User: The target is a bacterial acyl carrier protein: MDKETLKSKVLKVVSDVLPEIDVDNIDMSAELTKKYGINSVSVIQIIVALEQEFGILYEDSELALGLYYDMNDLVDSVAAKVK

The starting nanobody, numbered sequentially along its chain, is: EVQLVESGGGLVQAGGSLRLFCAASGFSISTYLIAWLRQAPGKRREWVAIILPDGRRRYADSVRDRFTISRDNAKNTVSLQMNSLKPEDTAIYFCAALRVNTERAYSGRGREVHWGQGTQVTVSS

Structure prediction before any mutation:
Amino acid sequence: MDKETLKSKVLKVVSDVLPEIDVDNIDMSAELTKKYGINSVSVIQIIVALEQEFGILYEDSELALGLYYDMNDLVDSVAAKVK
Amino acid sequence: EVQLVESGGGLVQAGGSLRLFCAASGFSISTYLIAWLRQAPGKRREWVAIILPDGRRRYADSVRDRFTISRDNAKNTVSLQMNSLKPEDTAIYFCAALRVNTERAYSGRGREVHWGQGTQVTVSS
């Protein structure tokens, strides 16, 4: 799966979890907490949804909000696992 | 009505144990992710333990091997067994029920979250 297809699928999952995020006009480099209001609860919801969508597993330490500054970090975390 | 109610908090000596309970009414916890979070004075609320609908349990590094989350779907309750308590575990503990989409085709309600009111845990040195 190429990087652009992966990104599109990750953003779809994010919008399913957080419908208020406009992924068509998303700023991939914006800080998730400040721009998109993502917090420790919503990041858990997103990660669980990503695990289900891609059939991947995150380690417990990877549920920490502080690991994900922007949407690129989230996409990269999926890319590292889907091989 | 929909409610989550925490109980079991209190004052305990370092090294001691407490068991917290989270009782749900007005909805079934069986399809929800249940999280315990805590908020220490001057800090943001942080997750500590999670149990998924399929029974998988996850723990923050700071509480791993000391805390155990358990779910009783028949009683519609979740518990948090806290052993080897430390002063840094002092916080208000909250349970939250998070809607997680376990079916790919179902969407639109991914943000549904129910919160309890919190229960104070104080660990003295």

Advisor: All structures and outcomes here are computational predictions, not measurements.

User: Is the nanobody's Thr102Pro mutant a stronger binder than the starting template?

Advisor: No, it is predicted to be weaker. Thr102 in CDR3 only grazes target Gln52, and proline makes no consistent contact. So small a difference does not readily explain the loss.

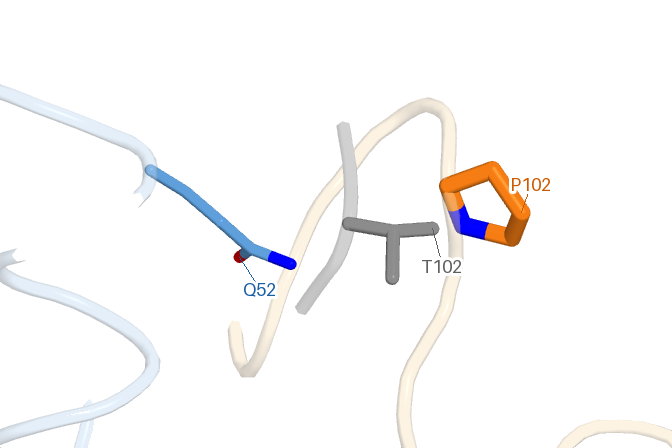
Thr102Pro near target Gln52, with the old side chain gray, the new one orange and target residues blue. Only one of the repeated predictions is pictured each time, with dashes for its possible hydrogen bonds; a bond that most other predictions lack is treated as absent in the text.

User: What does Arg111His do to the strength of the complex?

Advisor: Nothing notable in the prediction, so the template stays. In CDR3, Arg111 rests against target Leu18 and forms a salt bridge with Glu20. Histidine trades that bridge for contact with target Pro19 and a backbone-to-backbone hydrogen bond with Val17, which may even out.

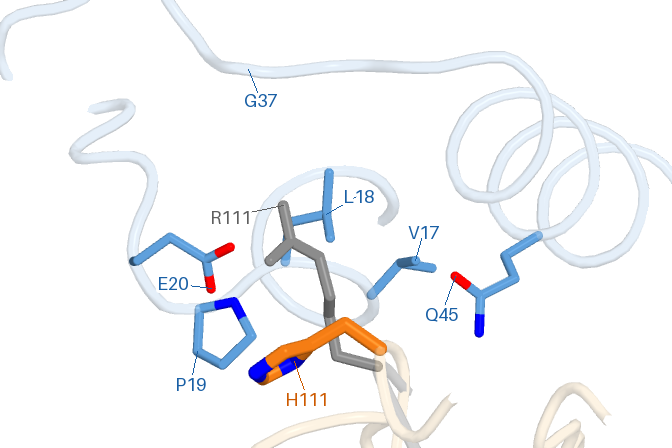
Arg111His beside target Val17, Leu18, Pro19 and Glu20.

User: Is Leu98Ile expected to increase affinity for the target?

Advisor: No, a decrease is expected. Leu98 in CDR3 lies against target Val41, Ile44 and Gln45. Isoleucine loses the Ile44 contact, although binder Leu33 picks one up. Branching closer to the backbone probably fits this largely hydrophobic patch less well.

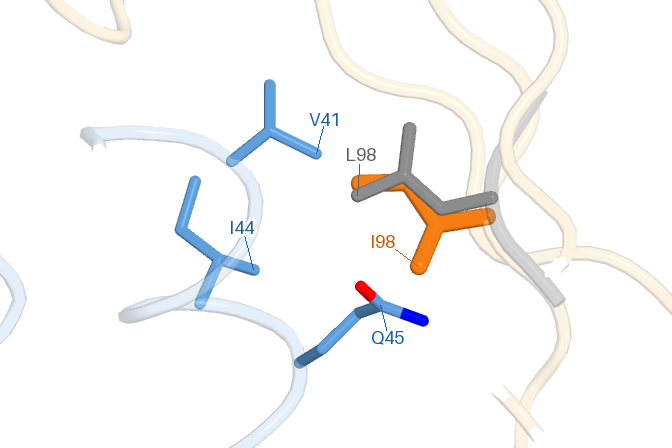
Leu98Ile with target Val41, Ile44 and Gln45.

User: Would you expect Tyr59Pro to help the binder engage the target?

Advisor: No, it should greatly hinder engagement. Tyr59 in CDR2 hydrogen-bonds through its backbone to target Asp60, and the mutant cannot be reliably placed on the target. Proline lacks an amide hydrogen and restricts the backbone, either of which could disrupt that bond.

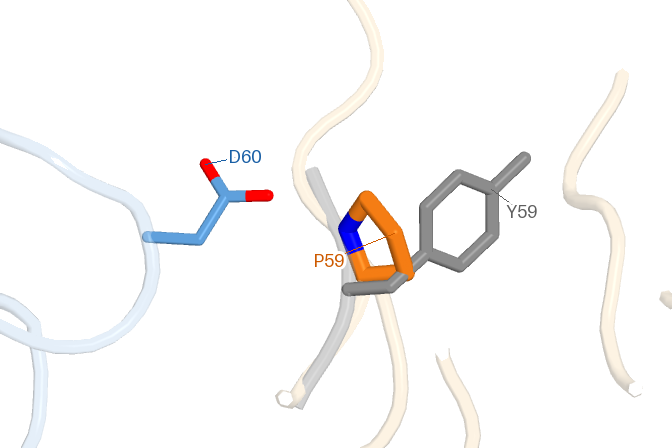
Tyr59Pro overlaid on the template's pose, near target Asp60.

User: Is the Arg58Gln mutant a stronger binder than the template?

Advisor: No, it is modelled as weaker. Arg58 in CDR2 forms salt bridges with target Glu51 and Asp60, hydrogen-bonds to the target's Tyr58 backbone and touches its Leu63. With glutamine the binding position is uncertain, plausibly because a neutral side chain cannot complement those acids.

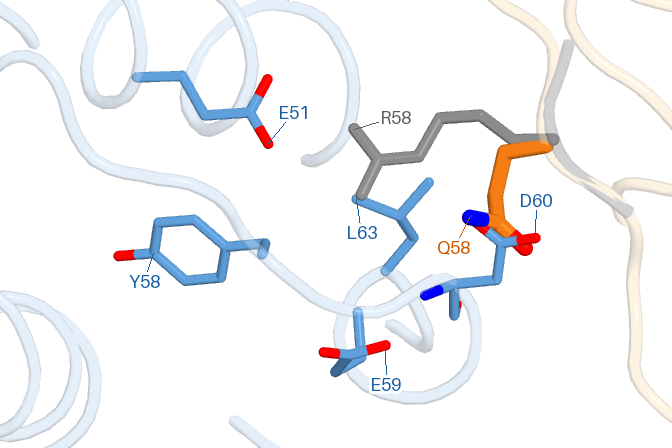
Arg58Gln overlaid on the template's pose, with target Glu51, Tyr58, Asp60 and Leu63.

User: What does Arg99Asp+Thr102Pro do to the strength of the complex?

Advisor: It strengthens the predicted complex, and this mutant becomes the template. In CDR3, position 99 loses its backbone hydrogen bond to target Gln45, while 102 still grazes Gln52. Binder Val100 and Arg111 gain backbone hydrogen bonds to target Gln52 and Gln45 respectively, and Arg111 leaves target Leu18 and Glu20. Since Thr102Pro alone is unfavorable, Asp99 appears to supply the benefit, at least alongside proline, perhaps by rearranging the loop.

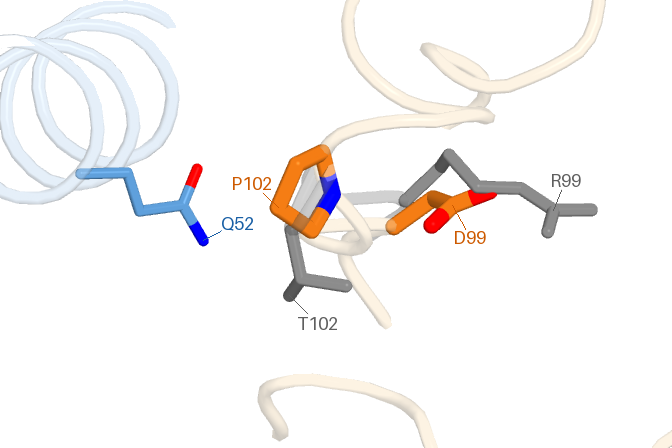
Arg99Asp+Thr102Pro with target Gln52.

User: Is Leu33Asn expected to increase affinity?

Advisor: No, a large decrease is expected. Leu33 in CDR1 only brushes target Ile44 and Val48, yet asparagine leaves no dependable binding arrangement. A polar amide may be costly beside those hydrophobic residues.

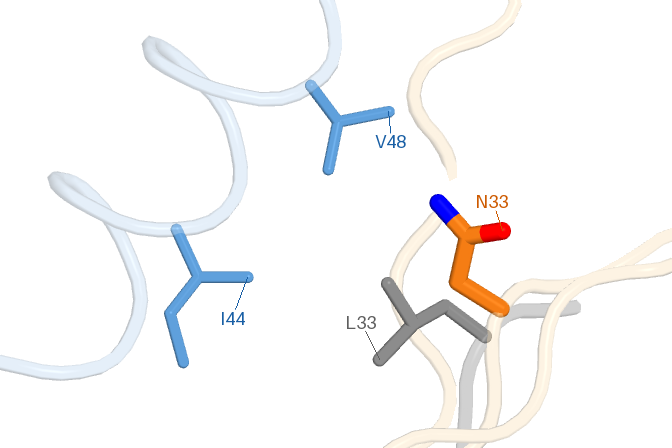
Leu33Asn near target Ile44 and Val48.

User: Would you expect Arg111Trp to help the binder engage the target?

Advisor: Yes, it should help greatly, and it joins the template. Arginine touches target Val17 and makes a backbone hydrogen bond to Gln45. Tryptophan covers target Val17, Gln45 and Ala49, and bonds backbone to backbone with Val17. Binder Asp99 and Glu112 gain backbone hydrogen bonds to target Gln45, while binder Ala105 replaces Tyr106 against target Asp16. This helical surface seems to prefer a hydrophobic side chain to a charged one.

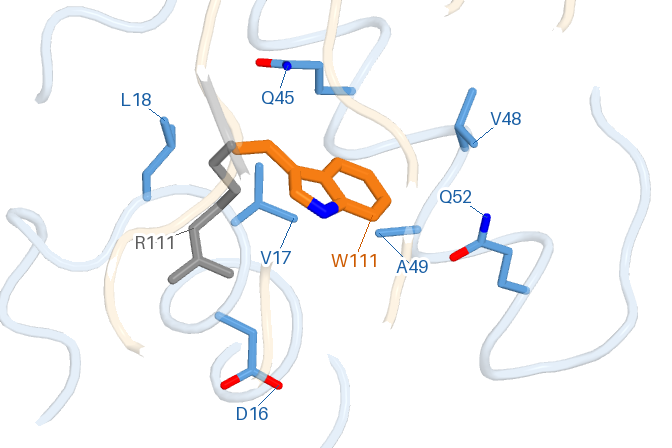
Arg111Trp among target Val17, Gln45, Val48 and Ala49.

User: Is the Arg58Lys mutant a stronger binder than the template?

Advisor: No, it is predicted to be equivalent, so arginine stays. Lysine loses the salt bridge to target Glu51 but keeps the one to Asp60, along with the contacts to target Tyr58 and Leu63. Set against glutamine, this suggests that positive charge matters most.

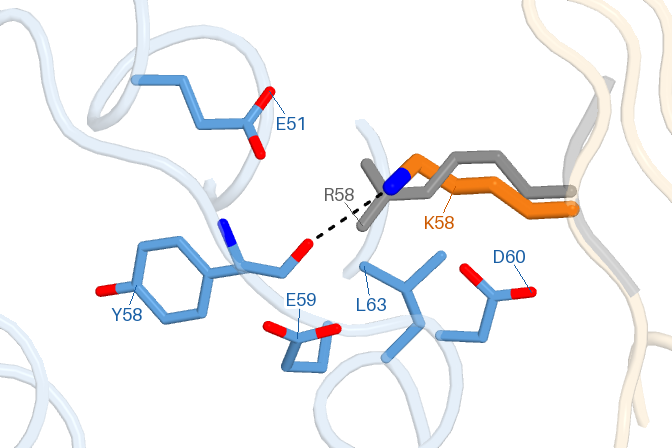
Arg58Lys with target Glu51, Tyr58, Asp60 and Leu63.

User: What does Ala96Asp do to the strength of the complex?

Advisor: It sharply weakens the modelled complex. At the base of CDR3, either residue only just reaches target Val41. With aspartate, however, binder Trp115 loses target Val41 and binder Ala105 loses target Asp16. Partly burying a charge beside a hydrophobic patch is a likely cause.

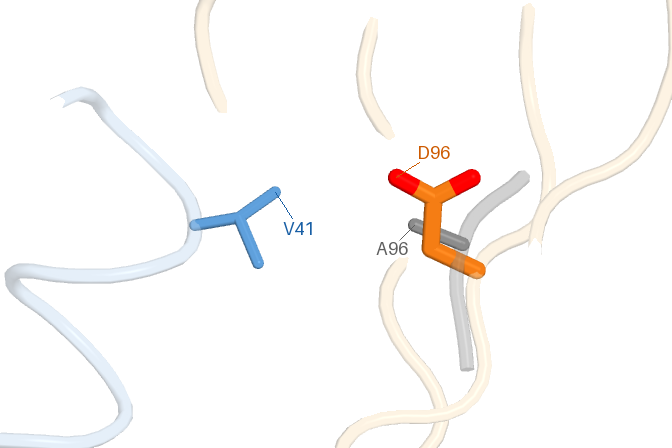
Ala96Asp near target Val41.

User: Is Trp111Phe expected to increase affinity?

Advisor: No, it is expected to stay about the same, and the template keeps tryptophan. Phenylalanine gives up target Gln45 and Ala49 and reaches Asp16, while retaining both the packing and the backbone bond with Val17. A smaller hydrophobic ring apparently suffices.

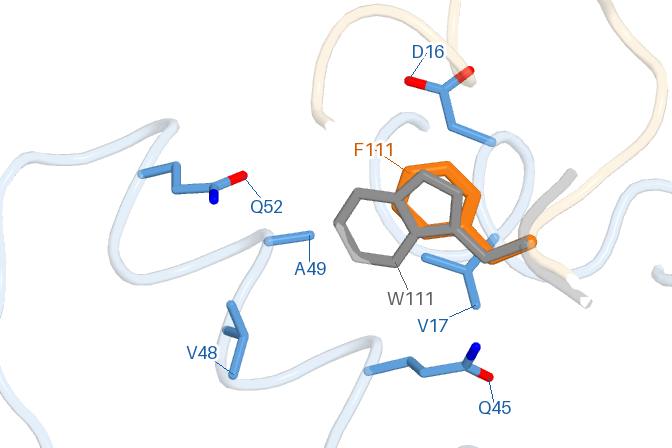
Trp111Phe with target Asp16, Val17, Gln45 and Ala49.

User: Would you expect Arg58Gly to help the binder engage the target?

Advisor: No, it should severely hinder engagement. Glycine removes the side chain that pairs with target Glu51 and Asp60, and no trustworthy placement emerges. The loss is larger than with glutamine, perhaps because packing disappears along with charge.

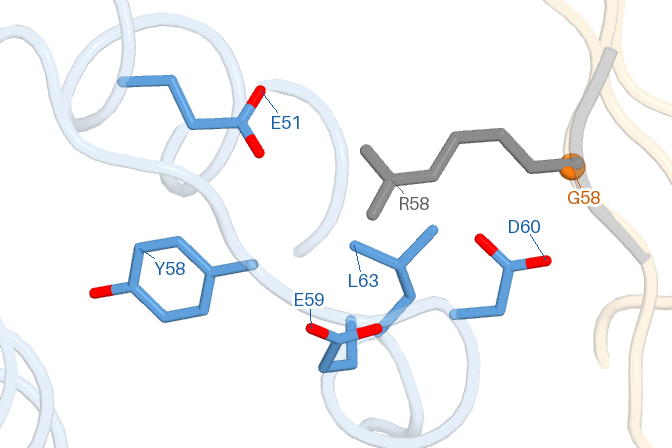
Arg58Gly overlaid on the template's pose, with target Glu51, Asp60 and Leu63.

User: Is the Val100Met mutant a stronger binder than the template?

Advisor: No, it is predicted to be much weaker. Methionine keeps this CDR3 position against target Val48 but loses its backbone hydrogen bond to Gln52. Binder Asp99 also loses its bond to target Gln45, and binder Pro102 and Ala105 lose their packing. The longer side chain may push the loop out of place.

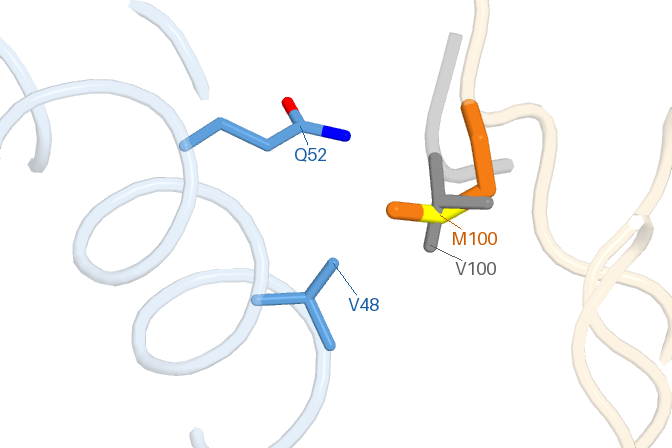
Val100Met beside target Val48 and Gln52.

User: What does Asp99Leu+Gly110Leu do to the strength of the complex?

Advisor: It greatly weakens the predicted complex. Leu99 has no stable target contact, and Leu110, also in CDR3, skims only target Val17, where glycine also skims Asp16 and Pro19. Binder positions 99 and 112 lose their backbone bonds to target Gln45, binder Trp111 switches its bond from target Val17 to Gln45, and binder Leu98 leaves target Ile44. The loop seems to shift, but neither change can be singled out.

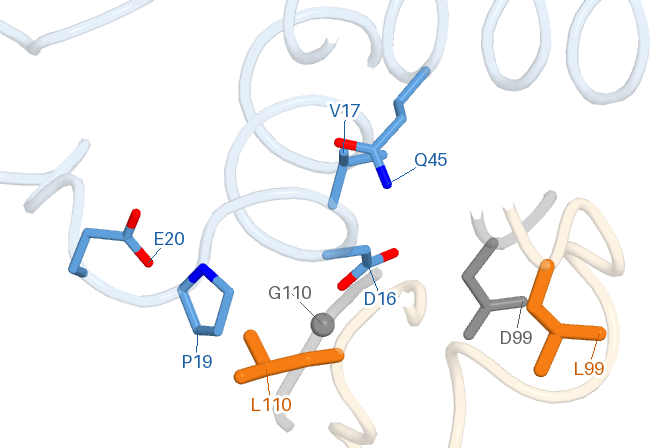
Asp99Leu+Gly110Leu with target Asp16, Val17, Pro19 and Gln45.

User: Is Val100Gly expected to increase affinity?

Advisor: No, a large decrease is expected. Glycine keeps the backbone bond to target Gln52 but has no side chain to set against Val48. Binder Asp99 and Ala105 also lose their holds on target Gln45 and Asp16. Together with methionine, this suggests a space suited to valine's size.

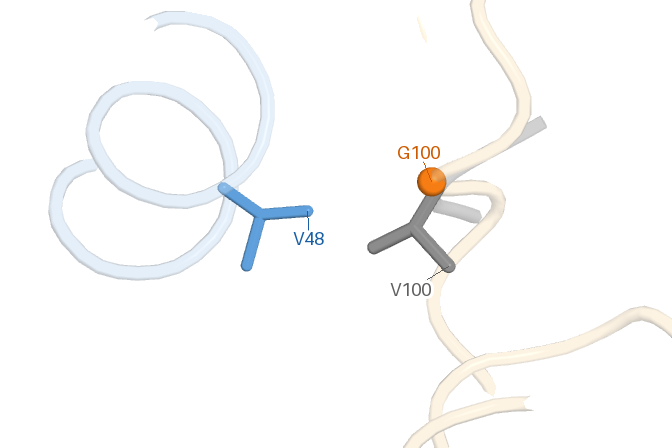
Val100Gly beside target Val48.

User: Would you expect Ala105Arg to help the binder engage the target?

Advisor: Yes, it should help, and it enters the template. Alanine at this CDR3 position touches only target Asp16. Arginine forms salt bridges with target Asp16 and Glu53, lies against Val17 and Ala49, and hydrogen-bonds to Gln52 and the Ala49 backbone. Binder Trp111 also gains target Val48 and Gln52. Arginine's reach and charge appear well matched to these acids.

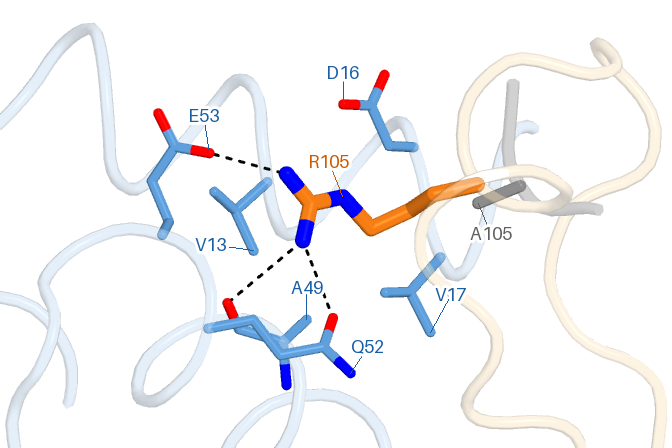
Ala105Arg among target Asp16, Val17, Ala49, Gln52 and Glu53.

User: Is the Trp111Leu mutant a stronger binder than the template?

Advisor: No, its computed binding is equivalent, so tryptophan stays. Leucine retains only the packing and backbone bond with target Val17. Binder Arg105 loses some contacts, while binder Leu33 reaches target Ile44 and binder Tyr106 hydrogen-bonds to target Glu53. Hydrophobic contact at Val17 seems more important than an aromatic ring.

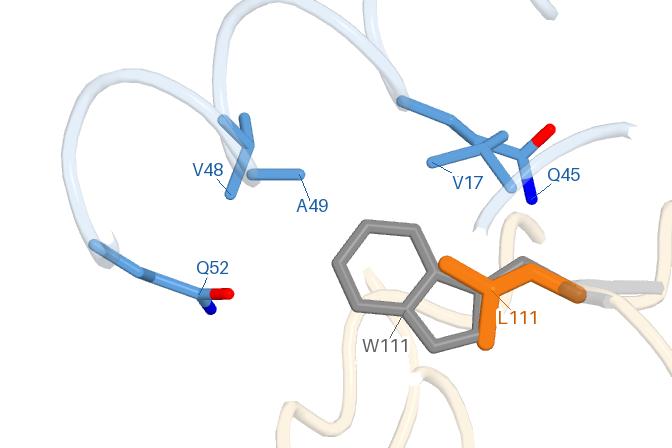
Trp111Leu with target Val17, Gln45, Val48, Ala49 and Gln52.

User: What does Arg105Gly do to the strength of the complex?

Advisor: It weakens the modelled complex. Glycine scarcely reaches target Asp16, arginine's salt bridges and hydrogen bonds vanish, and binder Trp111 loses target Gln52. This supports the idea that the arginine side chain helps secure the loop.

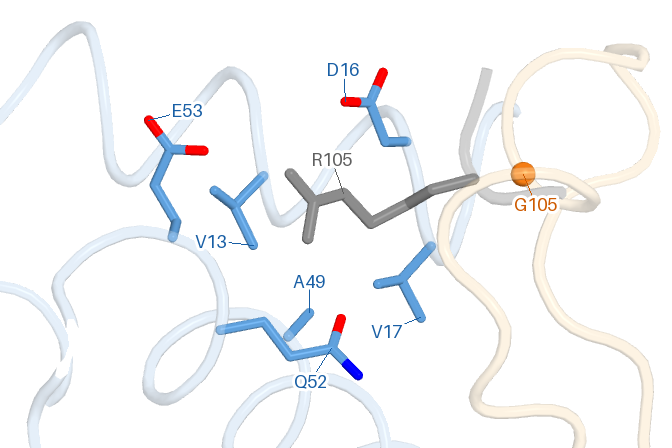
Arg105Gly with target Asp16, Ala49, Gln52 and Glu53.

User: Is Val100Leu+Arg105Met expected to increase affinity?

Advisor: No, a large decrease is expected. Leu100 still meets target Val48 but loses the backbone bond to Gln52, and Met105 keeps only packing against target Asp16. Binder Arg58, Asp99 and Pro102 also lose contacts. Crowding at 100 and lost charge at 105 could both contribute, though this mutant cannot separate them.

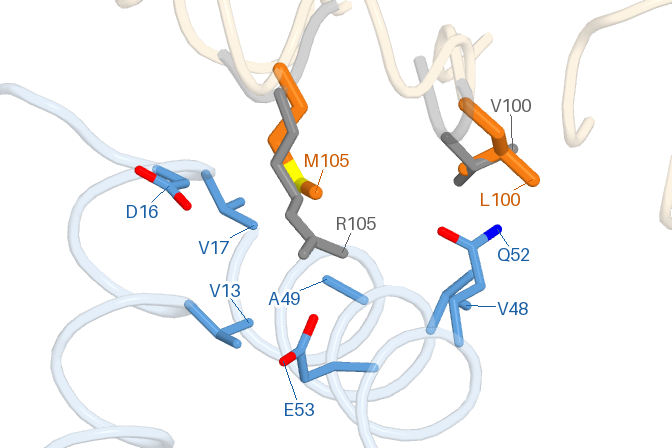
Val100Leu+Arg105Met with target Asp16, Val48, Gln52 and Glu53.

User: Which design comes out best overall?

Advisor: The template carrying Arg99Asp+Thr102Pro+Ala105Arg+Arg111Trp has a confidently modelled interface and is predicted to bind far better than the start. Its sequence is: EVQLVESGGGLVQAGGSLRLFCAASGFSISTYLIAWLRQAPGKRREWVAIILPDGRRRYADSVRDRFTISRDNAKNTVSLQMNSLKPEDTAIYFCAALDVNPERRYSGRGWEVHWGQGTQVTVSS

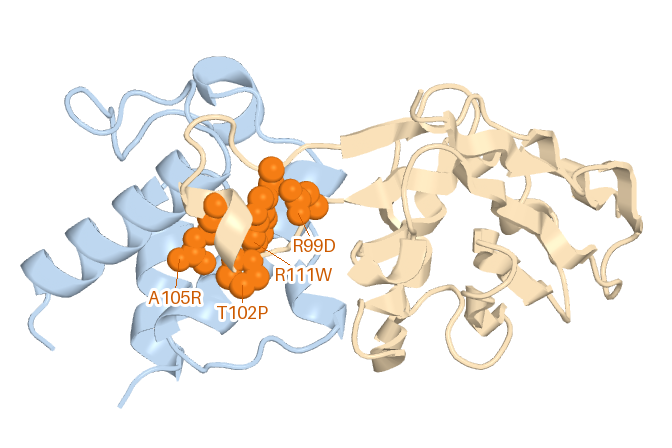
The whole final complex, with the target pale blue, the binder pale orange and side chains that differ from the start as orange spheres.

User: What does this target want from a binder?

Advisor: The predictions favor a hydrophobic center with positive charges around it. At binder position 58, arginine or lysine suits the acidic patch at target Asp60. At binder 105, arginine spans target Asp16 and Glu53.

In the center, they favor binder Leu98 against target Val41 and Ile44, binder Val100 against target Val48, and binder Leu33 nearby. Tryptophan, phenylalanine or leucine at binder 111 suits target Val17. The binder's framework residues Leu37, Trp47 and Trp115 add packing, though no mutant tests them. Backbone hydrogen bonds to target Val17, Gln45, Gln52 and Asp60 accompany this packing, and binder Asp99 with Pro102 seems to support CDR3's fit.

The predictions disfavor removing the binder's charge at 58 or 105, placing proline at 59, and bringing asparagine at 33 or aspartate at 96 beside the hydrophobic patch. They also disfavor paired leucines at 99 and 110, isoleucine at 98, and either glycine or a longer side chain at 100, which suggests that shape matters here as well as hydrophobicity.